Q: A tryptophan sits among leucines and acidic side chains on one face of the plasmid pRiA4b ORF-3 family protein from Bradyrhizobium. That protein is the target, and the binder is a nanobody.

Target sequence: MSLNTTAVRVKVILKEVKPEVMRRLVVPVTLRLDRLHLTLQAAFGWTNSHLFEFLAGEGRWGIPDSDGDFGPQPIDARKARLSDVVRETGAKTIHYLYDFGDSWDHVIKLEKWFENTTD

Starting binder: EVQLVESGGGLVQAGGSLRLSCAASGFTVSSAYMDWYRQAPGKQRVVVASIFRSGSTYYSNSVKGRFTISRDNAKNTVYLQMNSLKPEDTAVYYCAALYFNSSIDRYRRYWGQGTQVTVSS

A model of the two together, with the target as the first chain:
């Protein structure tokens, strides 16, 4: 991902839904992960009524819960951007964890990067 | 009460194998998102492998091809088979579960106490 990159096309696959469902989206690389979550909710018509997390490389992003967890919290999705995840992990695939009808693992494949050029 | 108890850690030579077990109580492992994490000395705790409710799996790049997560629903136990071990795999390994706790009407992540794995050269 170059410094001139402004957007990425992602392929989002609901692998645990039968038959398999997918959507393609173009999103800014600077999109915060909490905003990406809301974008995915809208794209699939979900109600944002369950916990979400993103998983890539060795990183896990979500909404930290100060009230109830022992042990480590996820990295705050409200403070991380898609570009941060890619830069930190080098990942080409991100797992989006959201409980939809017993389906949890939704796969985000990073397909194509767009640059802000005027040529 | 949700409990996770890891076992099977120990000292092993590089190139060797170990199988970790995570015995669960208070919930059914097939109804949860089950993970193995590890924490090397001076490092943060990071995800290593996951098994989803469907049975599909995820592995971090550092262990892919060498480690296998599985579960045995009859024993309510999750396993991590670790092959081709390297000194870099030395860490405390933690079992974790994410499931919907209906008593508090929200998702909660639960952790075991960890089991030490030491890989000598």
């Amino acid at each position: 991902m170059s410094l001139n990159t402004t957007a990425v096309r992602v392929k989002v696959i609901l692998k645990e839904v039968k038959p398999e469902v997918m959507r393609r989206l173009v999103v800014p690389v600077t999109l915060r992960l909490d905003r990406l979550h809301l974008t995915l909710q809208a794209a699939f018509g979900w109600t944002n009524s369950h916990l979400f997390e993103f998983l890539a490389g060795e990183g896990r992003w979500g909404i930290p819960d100060s009230d109830g967890d022992f042990g480590p919290q996820p990295i705050d999705a409200r403070k991380a951007r898609l570009s941060d995840v890619v830069r930190e992990t080098g990942a080409k695939t991100i797992h989006y964890l959201y409980d939809f009808g017993d389906s949890w693992d939704h796969v985000i494949k990073l397909e194509k990067w767009f640059e802000n050029t005027t040529d | 009460e949700v409990q996770l108890v890891e076992s099977g850690g120990g000292l092993v030579q590089a190139g060797g194998s170990l199988r970790l077990s995570c015995a669960a109580s208070g919930f059914t492992v097939s109804s949860a998102y089950m993970d193995w994490y590890r924490q090397a000395p001076g490092k943060q705790r990071v995800v290593v492998a996951s098994i989803f409710r469907s049975g599909s799996t995820y592995y971090s790049n550092s262990v892919k091809g060498r480690f296998t997560i599985s579960r045995d629903n009859a024993k309510n136990t999750v396993y991590l088979q670790m092959n081709s071990l390297k000194p870099e795999d030395t860490a405390v390994y933690y079992c974790a579960a994410l499931y919907f706790n209906s008593s508090i009407d929200r998702y909660r992540r639960y952790w075991g106490q960890g089991t030490q794995v030491t890989v000598s050269s």

How do they meet?

A: The tryptophan is target W104, and the binder's CDR2 and CDR3 loops both touch it. CDR1 rests on target L97, while the framework reaches target E58, R60 and P72. Numbering is sequential along each chain, with no antibody scheme applied. Every structure and outcome here is predicted by a model, and none is measured.

Q: What does R53→I + Y58→W do in CDR2?

A: It is expected to hurt badly. Binder R53 forms salt bridges with target D99 and D102 and lies against W104, while binder Y58 touches target L55 and H95 and hydrogen-bonds to the G57 backbone. The variant has no reliable placement, so the lost charge and the larger ring are both suspects.

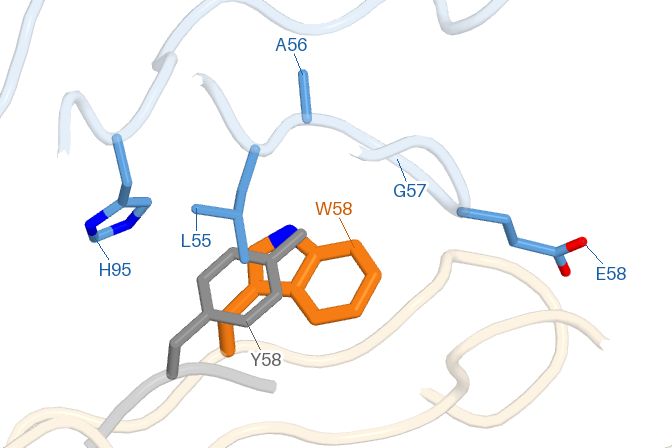
Y58→W is shown near target L55, G57 and H95, with the old side chain gray, the new one orange and target residues blue. Throughout, dashed lines are the polar contacts of just the one model drawn; the text follows the consensus of the predictions, so the two can differ.

Q: And Y33→W + F52→R?

A: This variant underperforms the start in silico. Binder Y33 in CDR1 and F52 in CDR2 both rest on target L97, and F52 also meets target D105. The new contacts are uncertain, but extra bulk or a charge may sit poorly against that leucine.

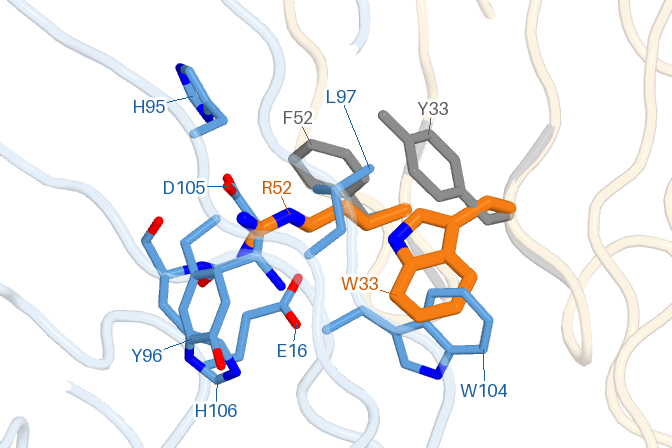
Y33→W + F52→R is overlaid on the earlier pose, near target L97, W104 and D105.

Q: What about S54→D alone?

A: The prediction is about level, so the start remains the working design. This CDR2 serine hydrogen-bonds to target E16. Aspartate still touches E16 but brings like charges together, and binder Y107 stops packing against target H50. Those costs apparently matter little here.

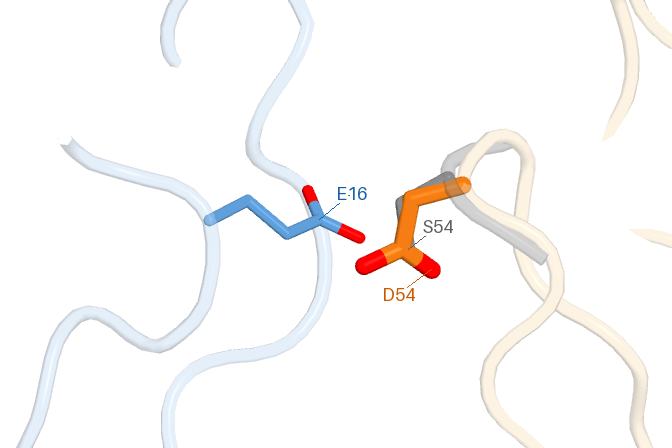
S54→D appears beside target E16.

Q: How does F52→P fare?

A: It is expected to hurt, and the model cannot settle where the binder sits. Proline removes the ring that covers target L97 and D105 and also constrains the backbone. Either effect could explain the decline.

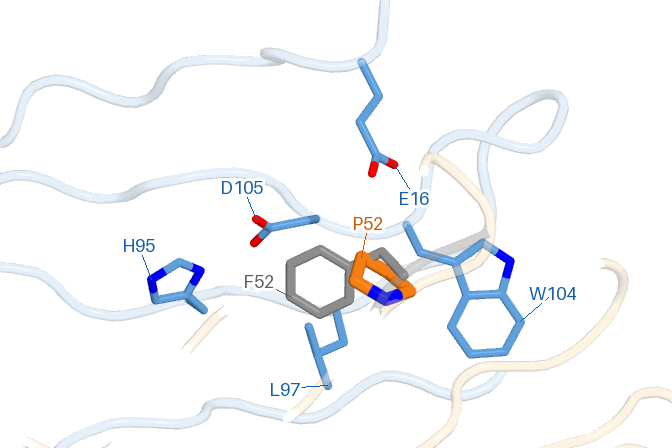
F52→P is superimposed on the earlier pose, facing target L97, W104 and D105.

Q: What happens with F52→W + S54→D + N101→D?

A: The variant underperforms severely in silico, with no dependable docking. Binder N101, in CDR3, has no stable target contact to lose, and S54→D is tolerated alone. Tryptophan may be too large for the phenylalanine's place on target L97, though it is not tested separately.

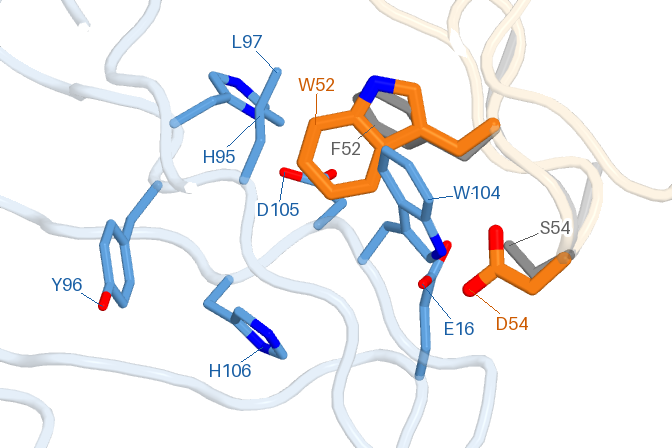
F52→W + S54→D is laid over the earlier pose, near target E16, L97 and D105.

Q: In CDR3, what about Y107→S + R108→Y + R109→V?

A: These are expected to hurt greatly. Binder Y107 hydrogen-bonds to target H50 and D99 and nestles against L51 and W104. Binder R109 pairs with target E53, while binder R108 has no steady partner. The new arrangement is unresolved, but removing a ring and positive charges plausibly suits this acidic surface poorly.

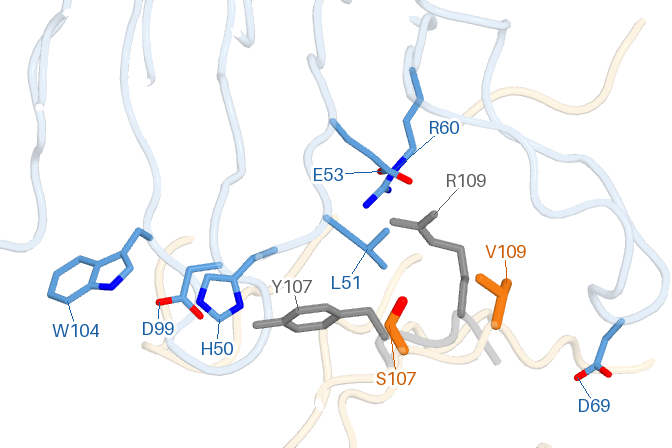
Y107→S + R109→V is drawn with target H50, L51, E53, D99 and W104.

Q: And F52→H + R53→N + S54→D?

A: In silico it underperforms by a wide margin, leaving no trustworthy complex. The binder's ring on target L97 becomes more polar, and the charge that pairs with target D99 and D102 disappears. A more negative CDR2 facing acidic residues may be part of the trouble.

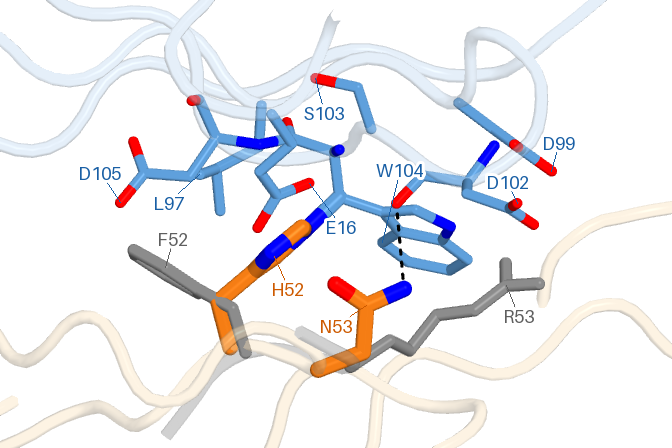
F52→H + R53→N is shown against target L97, D99, D102 and W104.

Q: What comes of S50→H + R106→H + Y107→L?

A: The combination is expected to hurt. Binder S50 only grazes target L55, but binder R106 forms a salt bridge with target D65, and binder Y107 bonds to target H50 and D99. Histidine is mostly uncharged and leucine has no hydroxyl, so those links probably suffer, although the variant's position is uncertain.

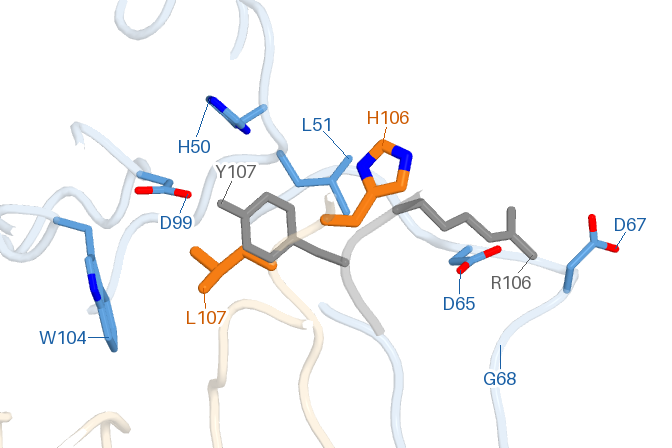
R106→H + Y107→L appears near target H50, D65, D99 and W104.

Q: How about Y58→F + L98→M?

A: It comes out roughly even in silico and is not kept. Binder F58 loses the hydrogen bond to the target G57 backbone but still touches L55 and H95, and now A56. In CDR3, M98 meets target F100 instead of L51 and W104. Binder Y33 gains a bond to target E53 while binder R53 loses its bridge to target D99, so gains and losses may cancel.

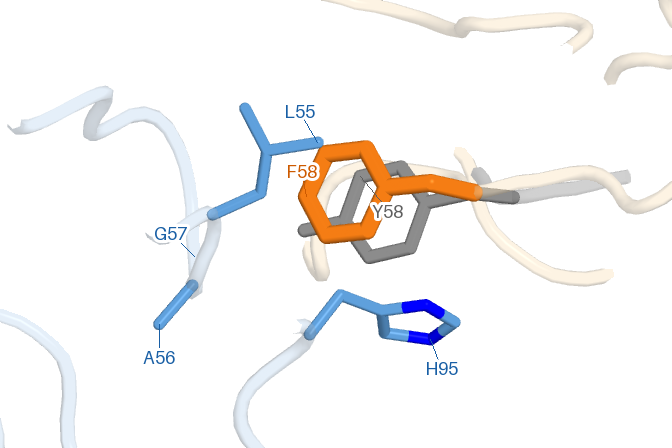
Y58→F is drawn beside target L55, A56, G57 and H95.

Q: What does S50→I + R53→H + S54→G do?

A: It outperforms the start in silico and becomes the working design. Binder I50 presses against target L55, and binder H53 gives up the salt bridges but touches target D102 and W104. The serine's bond to target E16 gives way to backbone hydrogen bonds from binder G54, G55 and S56, and binder F52 now reaches target W104. Glycine may let the loop cradle the glutamate, but no single replacement can take the credit.

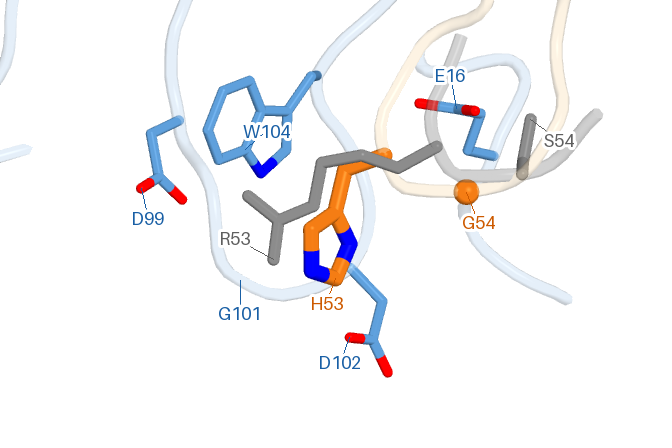
R53→H + S54→G is shown with target E16, D99, D102 and W104.

Q: From there, what about I50→S?

A: Restoring serine is expected to help, and it is carried forward. The contact with target L55 becomes marginal again, and binder W111 loses a hydrogen bond to the target F70 backbone, so the contacts do not explain the gain. The result does suggest that the previous improvement comes from R53→H + S54→G.

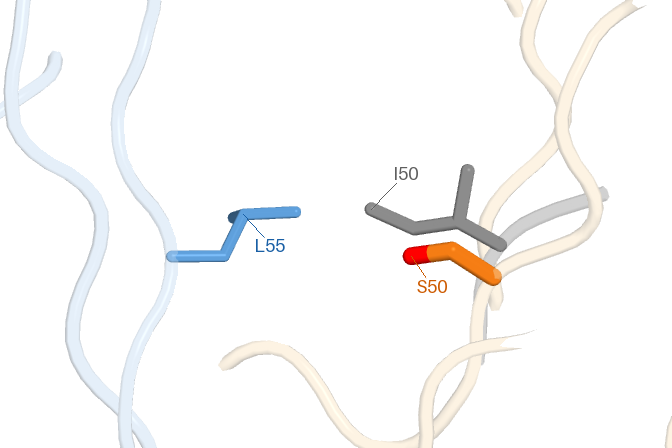
I50→S appears next to target L55.

Q: And G54→D?

A: It underperforms the working design heavily in silico, with no credible placement. The glycine's backbone bonds to target E16, and aspartate could distort that turn or repel the glutamate. Since aspartate is about as good as serine in the starting loop, the penalty seems tied to losing glycine, or to the loop's arrangement with binder H53.

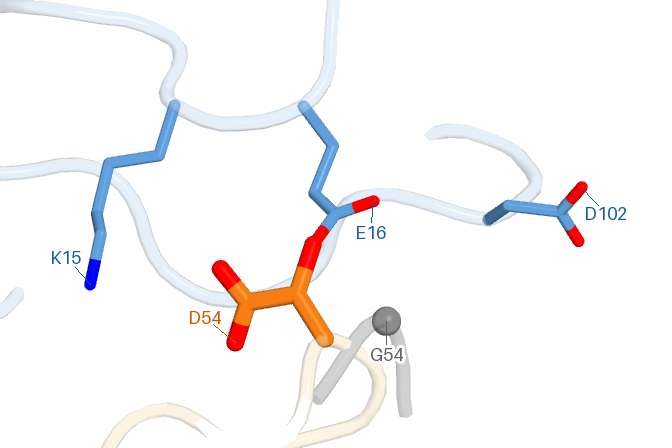
G54→D is drawn near target K15, E16 and D102.

Q: What is the result of G55→N + Y99→F?

A: The pair is expected to help, and both join the working design. Binder N55 loses the glycine's backbone bond to target E16, and binder G54 loses its own. Binder position 99, in CDR3, has no lasting contact before or after. Meanwhile binder Y33 gains hydrogen bonds to the backbone of target Y98 and D99, although binder Y37 lets go of its bond to target R60. The benefit may be indirect, through how the loops settle, and cannot be assigned to either replacement.

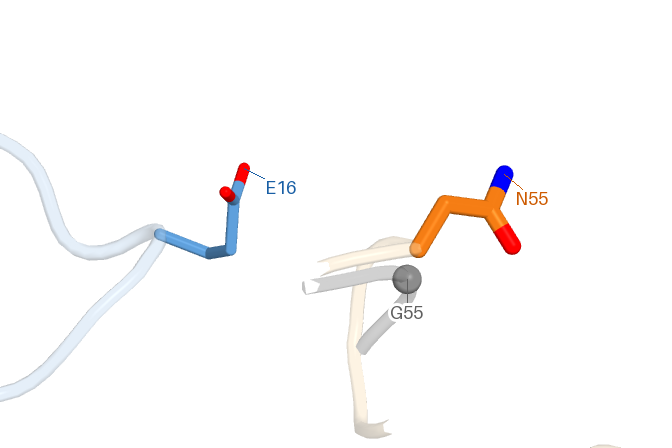
G55→N is shown with target E16.

Q: How does A32→N + Y33→N + S56→W compare?

A: It underperforms sharply in silico. Binder A32's backbone bond to target S103 disappears. Binder Y33 lies against target L51, L97, D99, S103 and W104, whereas N33 offers only hydrogen bonding to target D99. Binder W56 touches target K15 and bonds to E16, but gives up the serine's bond to target D105. Losing the tyrosine's broad coverage is a likely contributor.

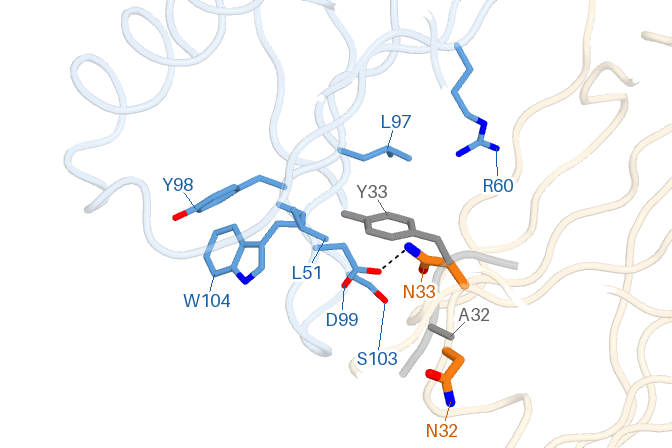
A32→N + Y33→N appears among target L51, L97, D99, S103 and W104.

Q: What about D35→Q + S56→K?

A: This is expected to hurt a great deal. Binder D35 forms a salt bridge with target R60, which neutral glutamine cannot reproduce. Lysine might seem suited to target E16 and D105, but may be too long for the serine's place beside them. Without a reliable model of the complex, both explanations stay tentative.

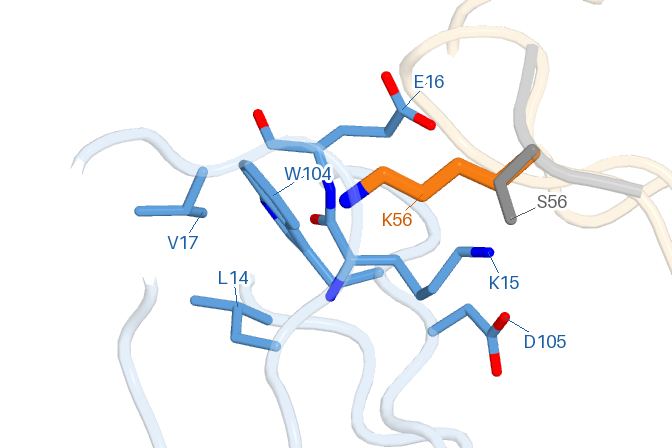
S56→K is overlaid on the earlier pose, near target K15, E16 and D105.

Q: And Y33→F + G54→K + R106→F?

A: The variant underperforms in silico. Binder F33 still touches target L97, D99 and S103, but loses L51, W104 and the tyrosine's hydrogen bonds to the target backbone. Binder K54 leans on target E16, while binder F106 trades a salt bridge with target D67 for a faint brush with D65. Binder H53 also loses a bond to target D102. The missing polar links probably outweigh the new packing.

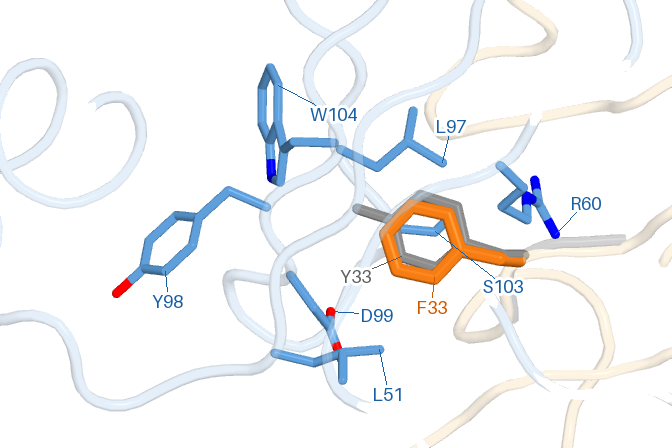
Y33→F is drawn with target L97, Y98, D99, S103 and W104.

Q: Which design ranks highest overall?

A: The one carrying R53→H + S54→G + G55→N + Y99→F. It far outperforms the start in silico, and its interface is predicted with moderate confidence.

Its sequence: EVQLVESGGGLVQAGGSLRLSCAASGFTVSSAYMDWYRQAPGKQRVVVASIFHGNSTYYSNSVKGRFTISRDNAKNTVYLQMNSLKPEDTAVYYCAALFFNSSIDRYRRYWGQGTQVTVSS

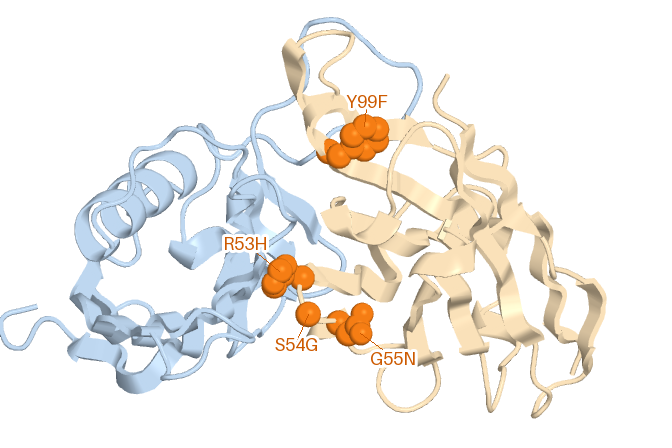
The whole final complex shows the target in pale blue and the binder in pale orange, with side chains that differ from the start as orange spheres.

Q: What does this target want from a binder?

A: The predictions favor aromatic side chains over target L51, L97 and W104. On the binder, that means phenylalanine at 52 and tyrosines at 33 and 107, which can both pack and hydrogen-bond. In CDR2 they favor H53 with G54, near target D102 and E16, a small polar residue at 56 and a ring at 58 against target L55. Serine is preferred to isoleucine at binder position 50, and binder N55 and F99 are favored as a pair despite lacking steady contacts.

Around that core, the modelled charges are complementary: binder R106, R108 and R109 meet target D67, D65 and E53, and binder D35 meets target R60. The predictions argue against proline at binder position 52 and aspartate in place of G54. Less certainly, because those replacements come in groups, they also disfavor enlarging or removing the central rings and stripping away the outer salt bridges.